# Nanobody substitutions against a DUF2442 protein

The target is a DUF2442 domain-containing protein from a Flavobacteriales bacterium, possibly just one domain of it.

Target sequence: MSTRKPIIQDPVNALIREHGVRITAVHAIKDANLLLVMLNSGRLEFPLDSFQRLAKATAAQLSRYELLPDGAGVEWPELDEHLSLRGFLLSTMSRMLTRPTRTVSRRSKRAVA

Starting nanobody (VHH): QVQLVESGGGLVQVGGSLRLSCVVSGSDFEKSLVGWYRQAPGKRREMVADITGSGSPNYAGSVKGRFTISRDNAKKTSYLQMNNVKPEDTGVYYCRLTGDHFYWGQGTQVTVSS

Backbone model:
Amino acid sequence: MSTRKPIIQDPVNALIREHGVRITAVHAIKDANLLLVMLNSGRLEFPLDSFQRLAKATAAQLSRYELLPDGAGVEWPELDEHLSLRGFLLSTMSRMLTRPTRTVSRRSKRAVA
Amino acid sequence: QVQLVESGGGLVQVGGSLRLSCVVSGSDFEKSLVGWYRQAPGKRREMVADITGSGSPNYAGSVKGRFTISRDNAKKTSYLQMNNVKPEDTGVYYCRLTGDHFYWGQGTQVTVSS
Repeated sequence: MSTRKPIIQDPVNALIREHGVRITAVHAIKDANLLLVMLNSGRLEFPLDSFQRLAKATAAQLSRYELLPDGAGVEWPELDEHLSLRGFLLSTMSRMLTRPTRTVSRRSKRAVA
Repeated sequence: QVQLVESGGGLVQVGGSLRLSCVVSGSDFEKSLVGWYRQAPGKRREMVADITGSGSPNYAGSVKGRFTISRDNAKKTSYLQMNNVKPEDTGVYYCRLTGDHFYWGQGTQVTVSS
């Protein structure tokens, strides 16, 4: 009841459960420095080298991953890497919220200059 | 570093009750989903129940009405109350913490005997 502190509540995990969002596949494309995280509702894209253990792996090792039973995460046992859907979504949201485009501007960064 | 320690497993008679605990250290427990999973011999690990940081629970159909998950954020602990247990509840029970990364505990054995 008095979890009053929004920082205690985990709204991202709650939304994942409420909407049934799950990881359906992962594709690492080393030559493009790209990690695709496929969802039942869309896809997310990340620079592969933003995940150090993945960036150092061979293509074969990257293809040997396991999805959690509920699709809430993916693990690469050979790499000892365990990434959650929550983490992927939060990273995407954080990047979008903290990187304003030059077209938006609150004039503070008429970046176009 | 994150550690999860399950306890409370053991032998329980059909129709009996058992309470599992998972103590978490080294994390922002309040911001993470915590859940219980089980694996019977020869089967894949399956979800039993999970609970959000704010206390919203979710259950697999096979345990709904019999099991109750809860959490105490001050103690960084999750509990799984298992009531009216059945032989098919036998297995190793694992705690999982899901934040930006996810972590498994080592598991605790639950054996239901008649």

The target's site includes an N-terminal loop, a helix bearing N13 and R17, a loop around L68 and D70, strands at G73–E75 and E81–S84, and a helix running through R86–S91. Numbering is sequential along each chain, with no antibody scheme.

All structures and outcomes here are model predictions, and experiments might show otherwise. Every substitution is in the binder, and each variant is compared with the template, meaning the best design so far.

## E30D and N58D

After E30D and N58D, how well does this binder bind?

Result: Probably about as well as before, so the template stays. In CDR1, the shorter D30 gives up packing on target I8 and only grazes target Q9. In CDR2, D58 rests against target R17, which the asparagine hardly reached. These small changes may cancel, or both may matter little.

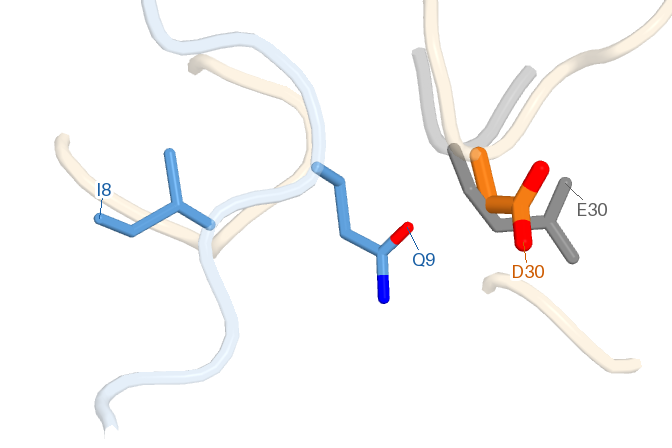
E30D beside target I8 and Q9, with the old side chain gray, the new one orange and target residues blue. In every panel, a dashed line is a polar contact in that particular model; the discussion ignores those that don't recur across predictions.

## S54D, N58D, T98I and D100E

Should S54D, N58D, T98I and D100E together be considered a gain-of-binding variant?

Result: Yes, it is predicted to gain binding and becomes the template. In CDR2, D54 skims the target's N-terminal loop and D58 packs on target R17. In CDR3, I98 retains the backbone hydrogen bond to target N13. E100 keeps its bonds to target S84 but loses the salt bridge to target R86 and packing on G87. These contacts do not explain the gain.

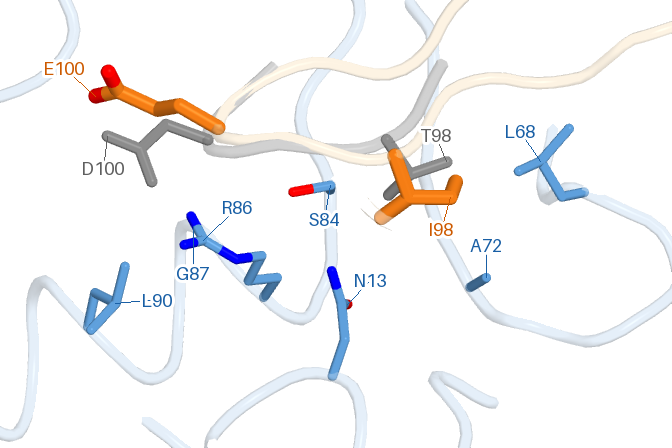
D100E and T98I with target N13, S84, R86 and G87.

## L33N and E100Y

Does binding to the target get worse or better with L33N and E100Y?

Result: Much worse, most likely, and the template stays. In the template, CDR1's L33 packs on target N13 and makes a backbone hydrogen bond to target D10, while E100 bonds to target S84. The variant cannot be placed reliably on the target, so neither substitution can be singled out.

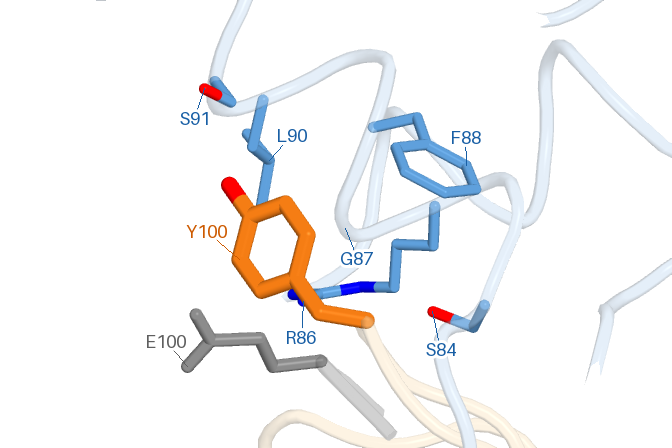
E100Y, laid onto the template's pose, near target S84, G87, L90 and S91.

## S32M, L33N and I98D

Is the variant with S32M, L33N and I98D an upgrade or a downgrade?

Result: A predicted upgrade, and the new template. N33 hydrogen-bonds to target N13, where leucine packed. D98 trades a backbone bond to that residue for a hydrogen bond to target S84. M32, in CDR1, has no lasting contact, and serine had little.

Elsewhere, binder Y37, R44 and T52 gain packing on target D70, P69 and N13 respectively, while binder R96 loses its salt bridge to target D70. Polar side chains plausibly suit these polar partners, though no substitution is isolated.

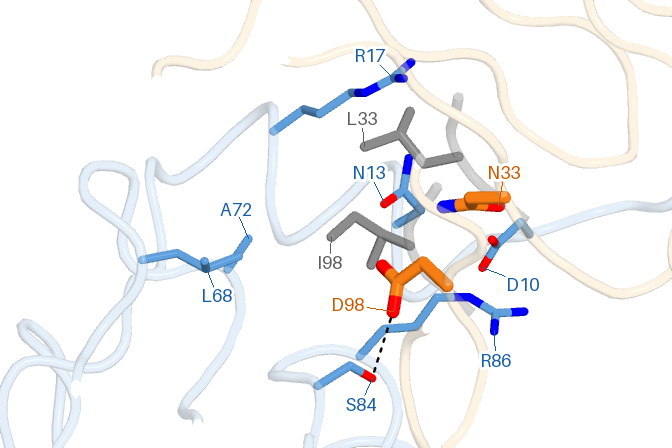
L33N and I98D with target D10, N13 and S84.

## E100Y and H101S

Does the variant with E100Y and H101S bind less well than the template?

Result: No, it is predicted to bind better and is carried forward. Y100 keeps the main-chain bond with target S84 and adds packing on target G87 and L90. A broad ring may cover this helix surface better than glutamate does. Next door, the small S101 gives up histidine's hydrogen bond to target E81 and packing on L83.

The template now holds both N33 and Y100, the pair that fared badly earlier, so their effect apparently depends on surrounding residues.

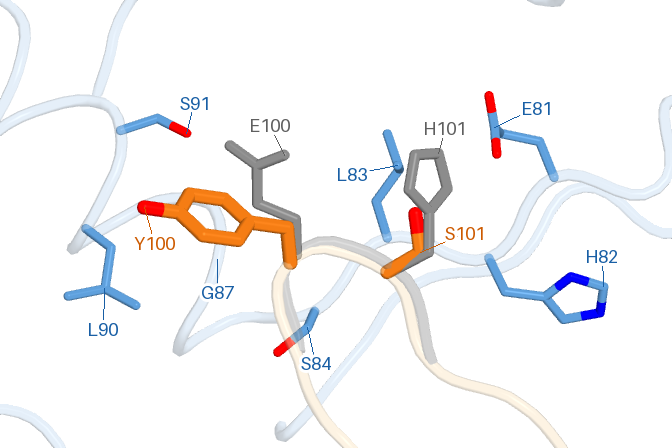
E100Y and H101S with target E81, L83, S84, G87 and L90.

## I51Y, G99A and S101F

After I51Y, G99A and S101F, how well does this binder bind?

Result: Probably far less well, and the template stays. No dependable pose emerges. In the template, CDR2's I51 and CDR3's S101 touch the target only lightly, while G99 makes a backbone hydrogen bond to target S84. Alanine may restrict a backbone shape that glycine allows, or either new ring may crowd its neighbors.

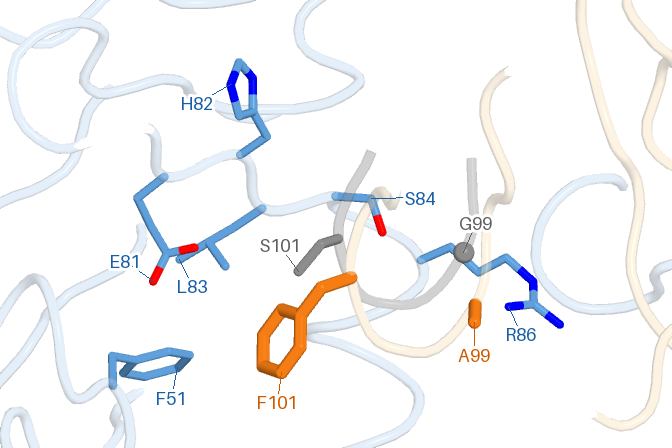
S101F and G99A near target E81, H82, L83 and S84.

## D50E, D54T, R96I and D98T

Should D50E, D54T, R96I and D98T together be considered a gain-of-binding variant?

Result: No, it loses heavily in predicted binding and is dropped. CDR2's E50 keeps the charge but loses the salt bridge to target R17, suggesting that length matters. CDR3's I96 loses arginine's packing on target L68 and A72 and its bond to the A72 backbone. T98 no longer hydrogen-bonds to target S84. T54 adds packing on target I8, apparently too little to offset the lost polar links.

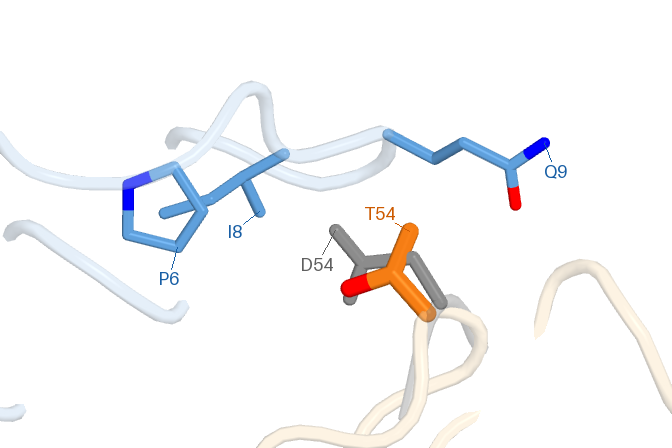
D54T beside target P6, I8 and Q9.

## D98N, G99Q and Y100F

Does binding get worse or better with D98N, G99Q and Y100F?

Result: Much worse, most likely, so the template stands. The variant finds no convincing position on the target. All three original residues hydrogen-bond to target S84, and the substitutions remove a charge, a flexible glycine and a hydroxyl. Both variants replacing G99 fare badly, hinting that glycine matters, although neither changes it alone.

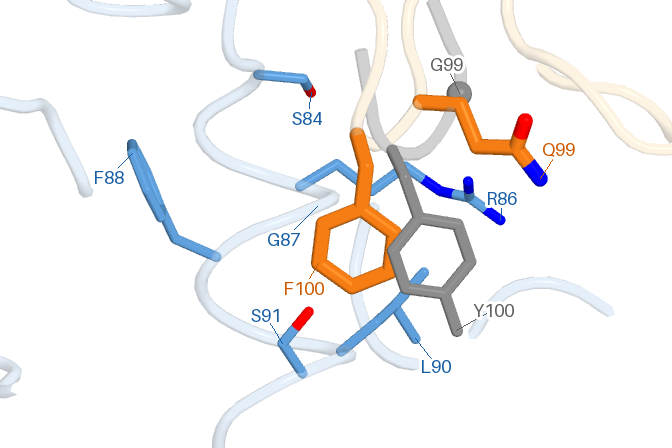
Y100F and G99Q, laid onto the template's pose, near target S84, R86, G87 and L90.

## I51L, S56W and F102A

Is the variant with I51L, S56W and F102A an upgrade or a downgrade?

Result: A large predicted downgrade, with no trustworthy pose, and it is set aside. In the template, CDR3's F102 packs against target L68, G73–E75 and H82–S84, a surface alanine is too small to cover. Tryptophan removes the hydroxyl from CDR2's S56, which hydrogen-bonds to target R17. I51 has little contact to lose, but the blame cannot be divided.

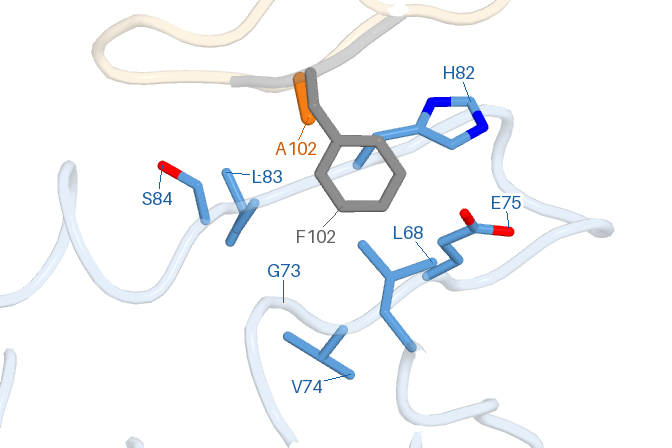
F102A among target L68, G73–E75 and H82–S84.

## T52A, D54Y and S56A

Does the variant with T52A, D54Y and S56A bind less well than the template?

Result: Yes, far less well in the prediction, and the template stays. A52 loses packing on target N13, and Y54 only brushes target I8 where aspartate packed on Q9. A56 now lies against target Q9, without serine's hydrogen bonds to target R17. CDR2 seems to lose much of its hold on that helix.

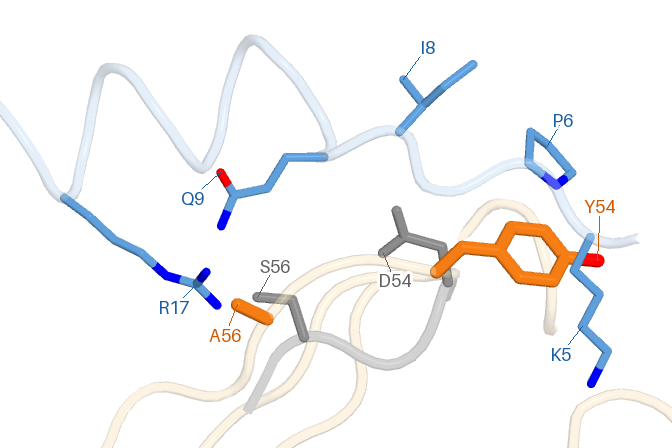
S56A and D54Y with target I8, Q9 and R17.

## D58L

After D58L, how well does this binder bind?

Result: Probably better than before, and it becomes the template. Both side chains pack on target R17, and binder N33 loses a hydrogen bond to target D10, so the contacts show no obvious gain. One inference is that leucine suits arginine's hydrocarbon stem, while binder D50 already pairs with its charge.

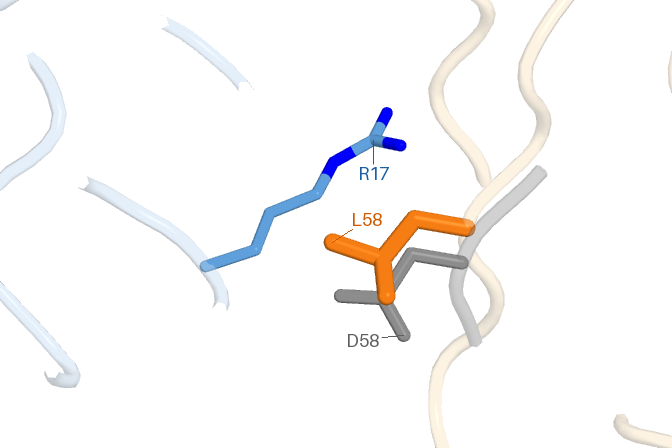
D58L beside target R17.

## Y100L and F102Y

Should Y100L with F102Y be considered a gain-of-binding variant?

Result: No, it is predicted to lose binding and is not kept. L100 still packs on target G87 and L90 and adds a backbone bond to S84, but misses S91, which tyrosine reaches in this template. Y102 keeps most of phenylalanine's packing and hydrogen-bonds to target E75. Less helix coverage, or the cost of burying a hydroxyl, could outweigh the new bonds.

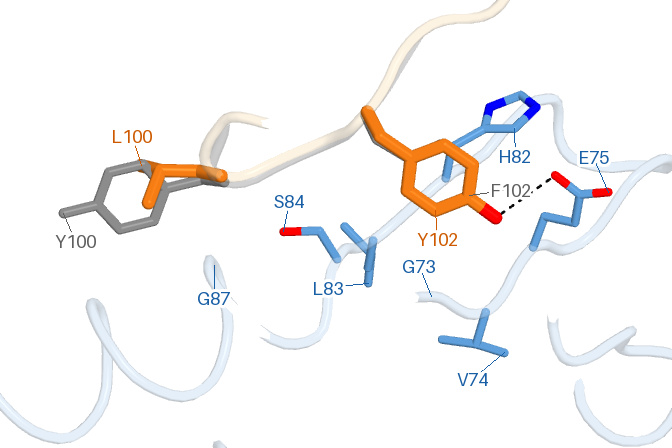
F102Y and Y100L with target E75, H82, L83, S84 and G87.

## F102L

Does binding get worse or better with F102L?

Result: Much worse, most likely, so F102 stays. Leucine keeps the main-chain bond with target H82 but no longer packs on it or on target G73–E75. Binder R96 and Y100 also lose their bonds to the backbones of target A72 and S84, though binder K31 gains a backbone bond to target R86. Hydrophobicity alone seems insufficient without the broad ring.

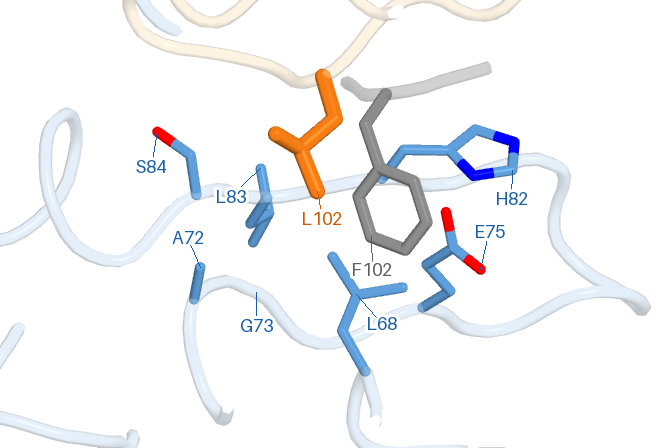
F102L among target L68, G73, E75 and H82–S84.

## F102V

Is the F102V variant an upgrade or a downgrade?

Result: A steep predicted downgrade, leaving the template unchanged. This substitution alone leaves the binder without a reliable pose. Short, branched valine presumably cannot span the two target strands that phenylalanine covers.

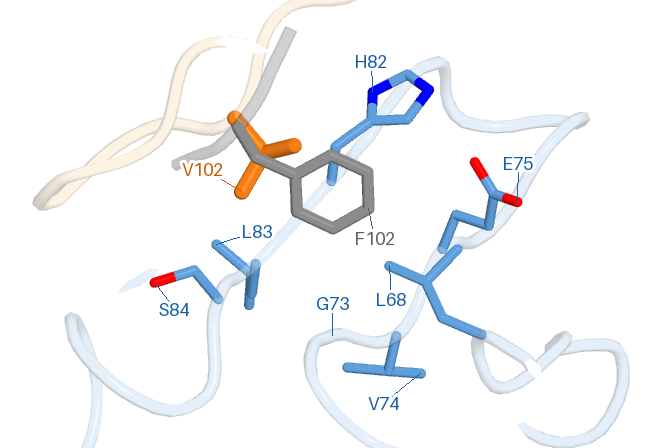
F102V, laid onto the template's pose, among target L68, G73–E75 and H82–S84.

## S56D

Does the S56D variant bind less well than the template?

Result: No, it is predicted to bind about as well, and S56 is retained. Aspartate keeps the backbone bond to target R17 and replaces serine's other hydrogen bond with a salt bridge. Binder R44 loses packing on target P69. With binder D50 already paired to that arginine, another negative charge may add little.

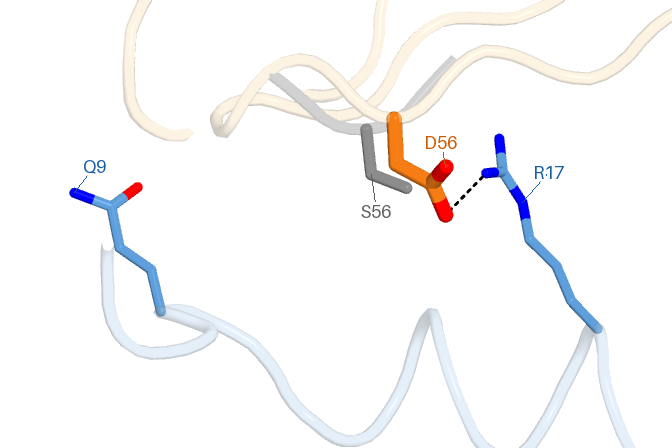
S56D with target Q9 and R17.

## F102H

After F102H, how well does this binder bind?

Result: Probably far less well, and the template stays. Histidine hydrogen-bonds to target E75 but loses packing on target L68 and V74. Nearby, binder D98 gains contact with target R86, and the main-chain pairing of binder Y100 with target S84 gives way to a different hydrogen bond. A smaller, polar ring appears to suit this partly hydrophobic patch poorly.

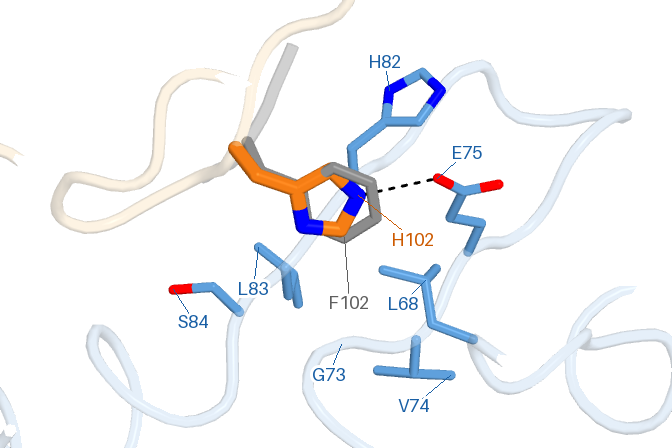
F102H among target L68, V74, E75 and H82–S84.

## K31Y, N33D, D50T and F102S

Should K31Y, N33D, D50T and F102S together be considered a gain-of-binding variant?

Result: No, predicted binding falls sharply, no credible pose remains, and the variant is dropped. In the template, CDR1's K31 only grazes target R86, but N33 hydrogen-bonds to target N13 and D50 pairs with target R17. Threonine cannot form that salt bridge, and serine cannot cover the F102 patch. The earlier substitutions at 102 suggest that losing the ring could suffice.

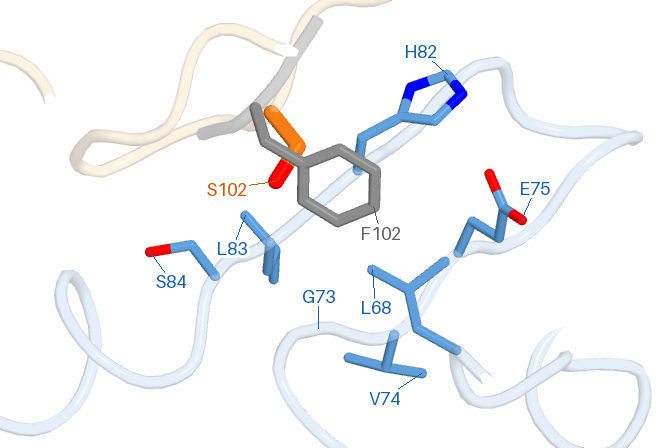
F102S, laid onto the template's pose, among target L68, G73–E75 and H82–S84.

## The final design

The best design overall is the template established by D58L. It differs from the start by S32M, L33N, S54D, N58L, T98D, D100Y and H101S, and is predicted to bind far better, with a confidently modelled interface.

Final sequence: QVQLVESGGGLVQVGGSLRLSCVVSGSDFEKMNVGWYRQAPGKRREMVADITGDGSPLYAGSVKGRFTISRDNAKKTSYLQMNNVKPEDTGVYYCRLDGYSFYWGQGTQVTVSS

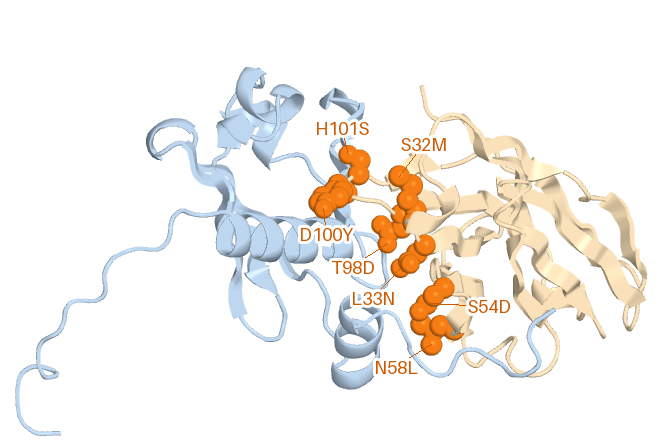
The final complex, with the target pale blue, the binder pale orange and side chains that differ from the start as orange spheres.

## What this target wants from a binder

The predictions most clearly favor phenylalanine at binder position 102, covering target L68 and both strands. Leucine, valine and histidine each do much worse there.

Beside it, they favor D98, G99 and Y100 hydrogen-bonding to target S84, with the tyrosine ring against the target helix. Binder R96, Y37 and W104 pack on target L68, and N33 supplies a polar partner for target N13. These preferences rest on grouped substitutions or modelled contacts alone.

Around target R17, the predictions favor a short acid at binder position 50, serine or aspartate at 56, and leucine over aspartate at 58.

They argue against shrinking F102 or making it polar, and more tentatively against replacing G99 or stripping the polar links to target R17 and S84. An added hydrogen bond or salt bridge does not by itself ensure better predicted binding.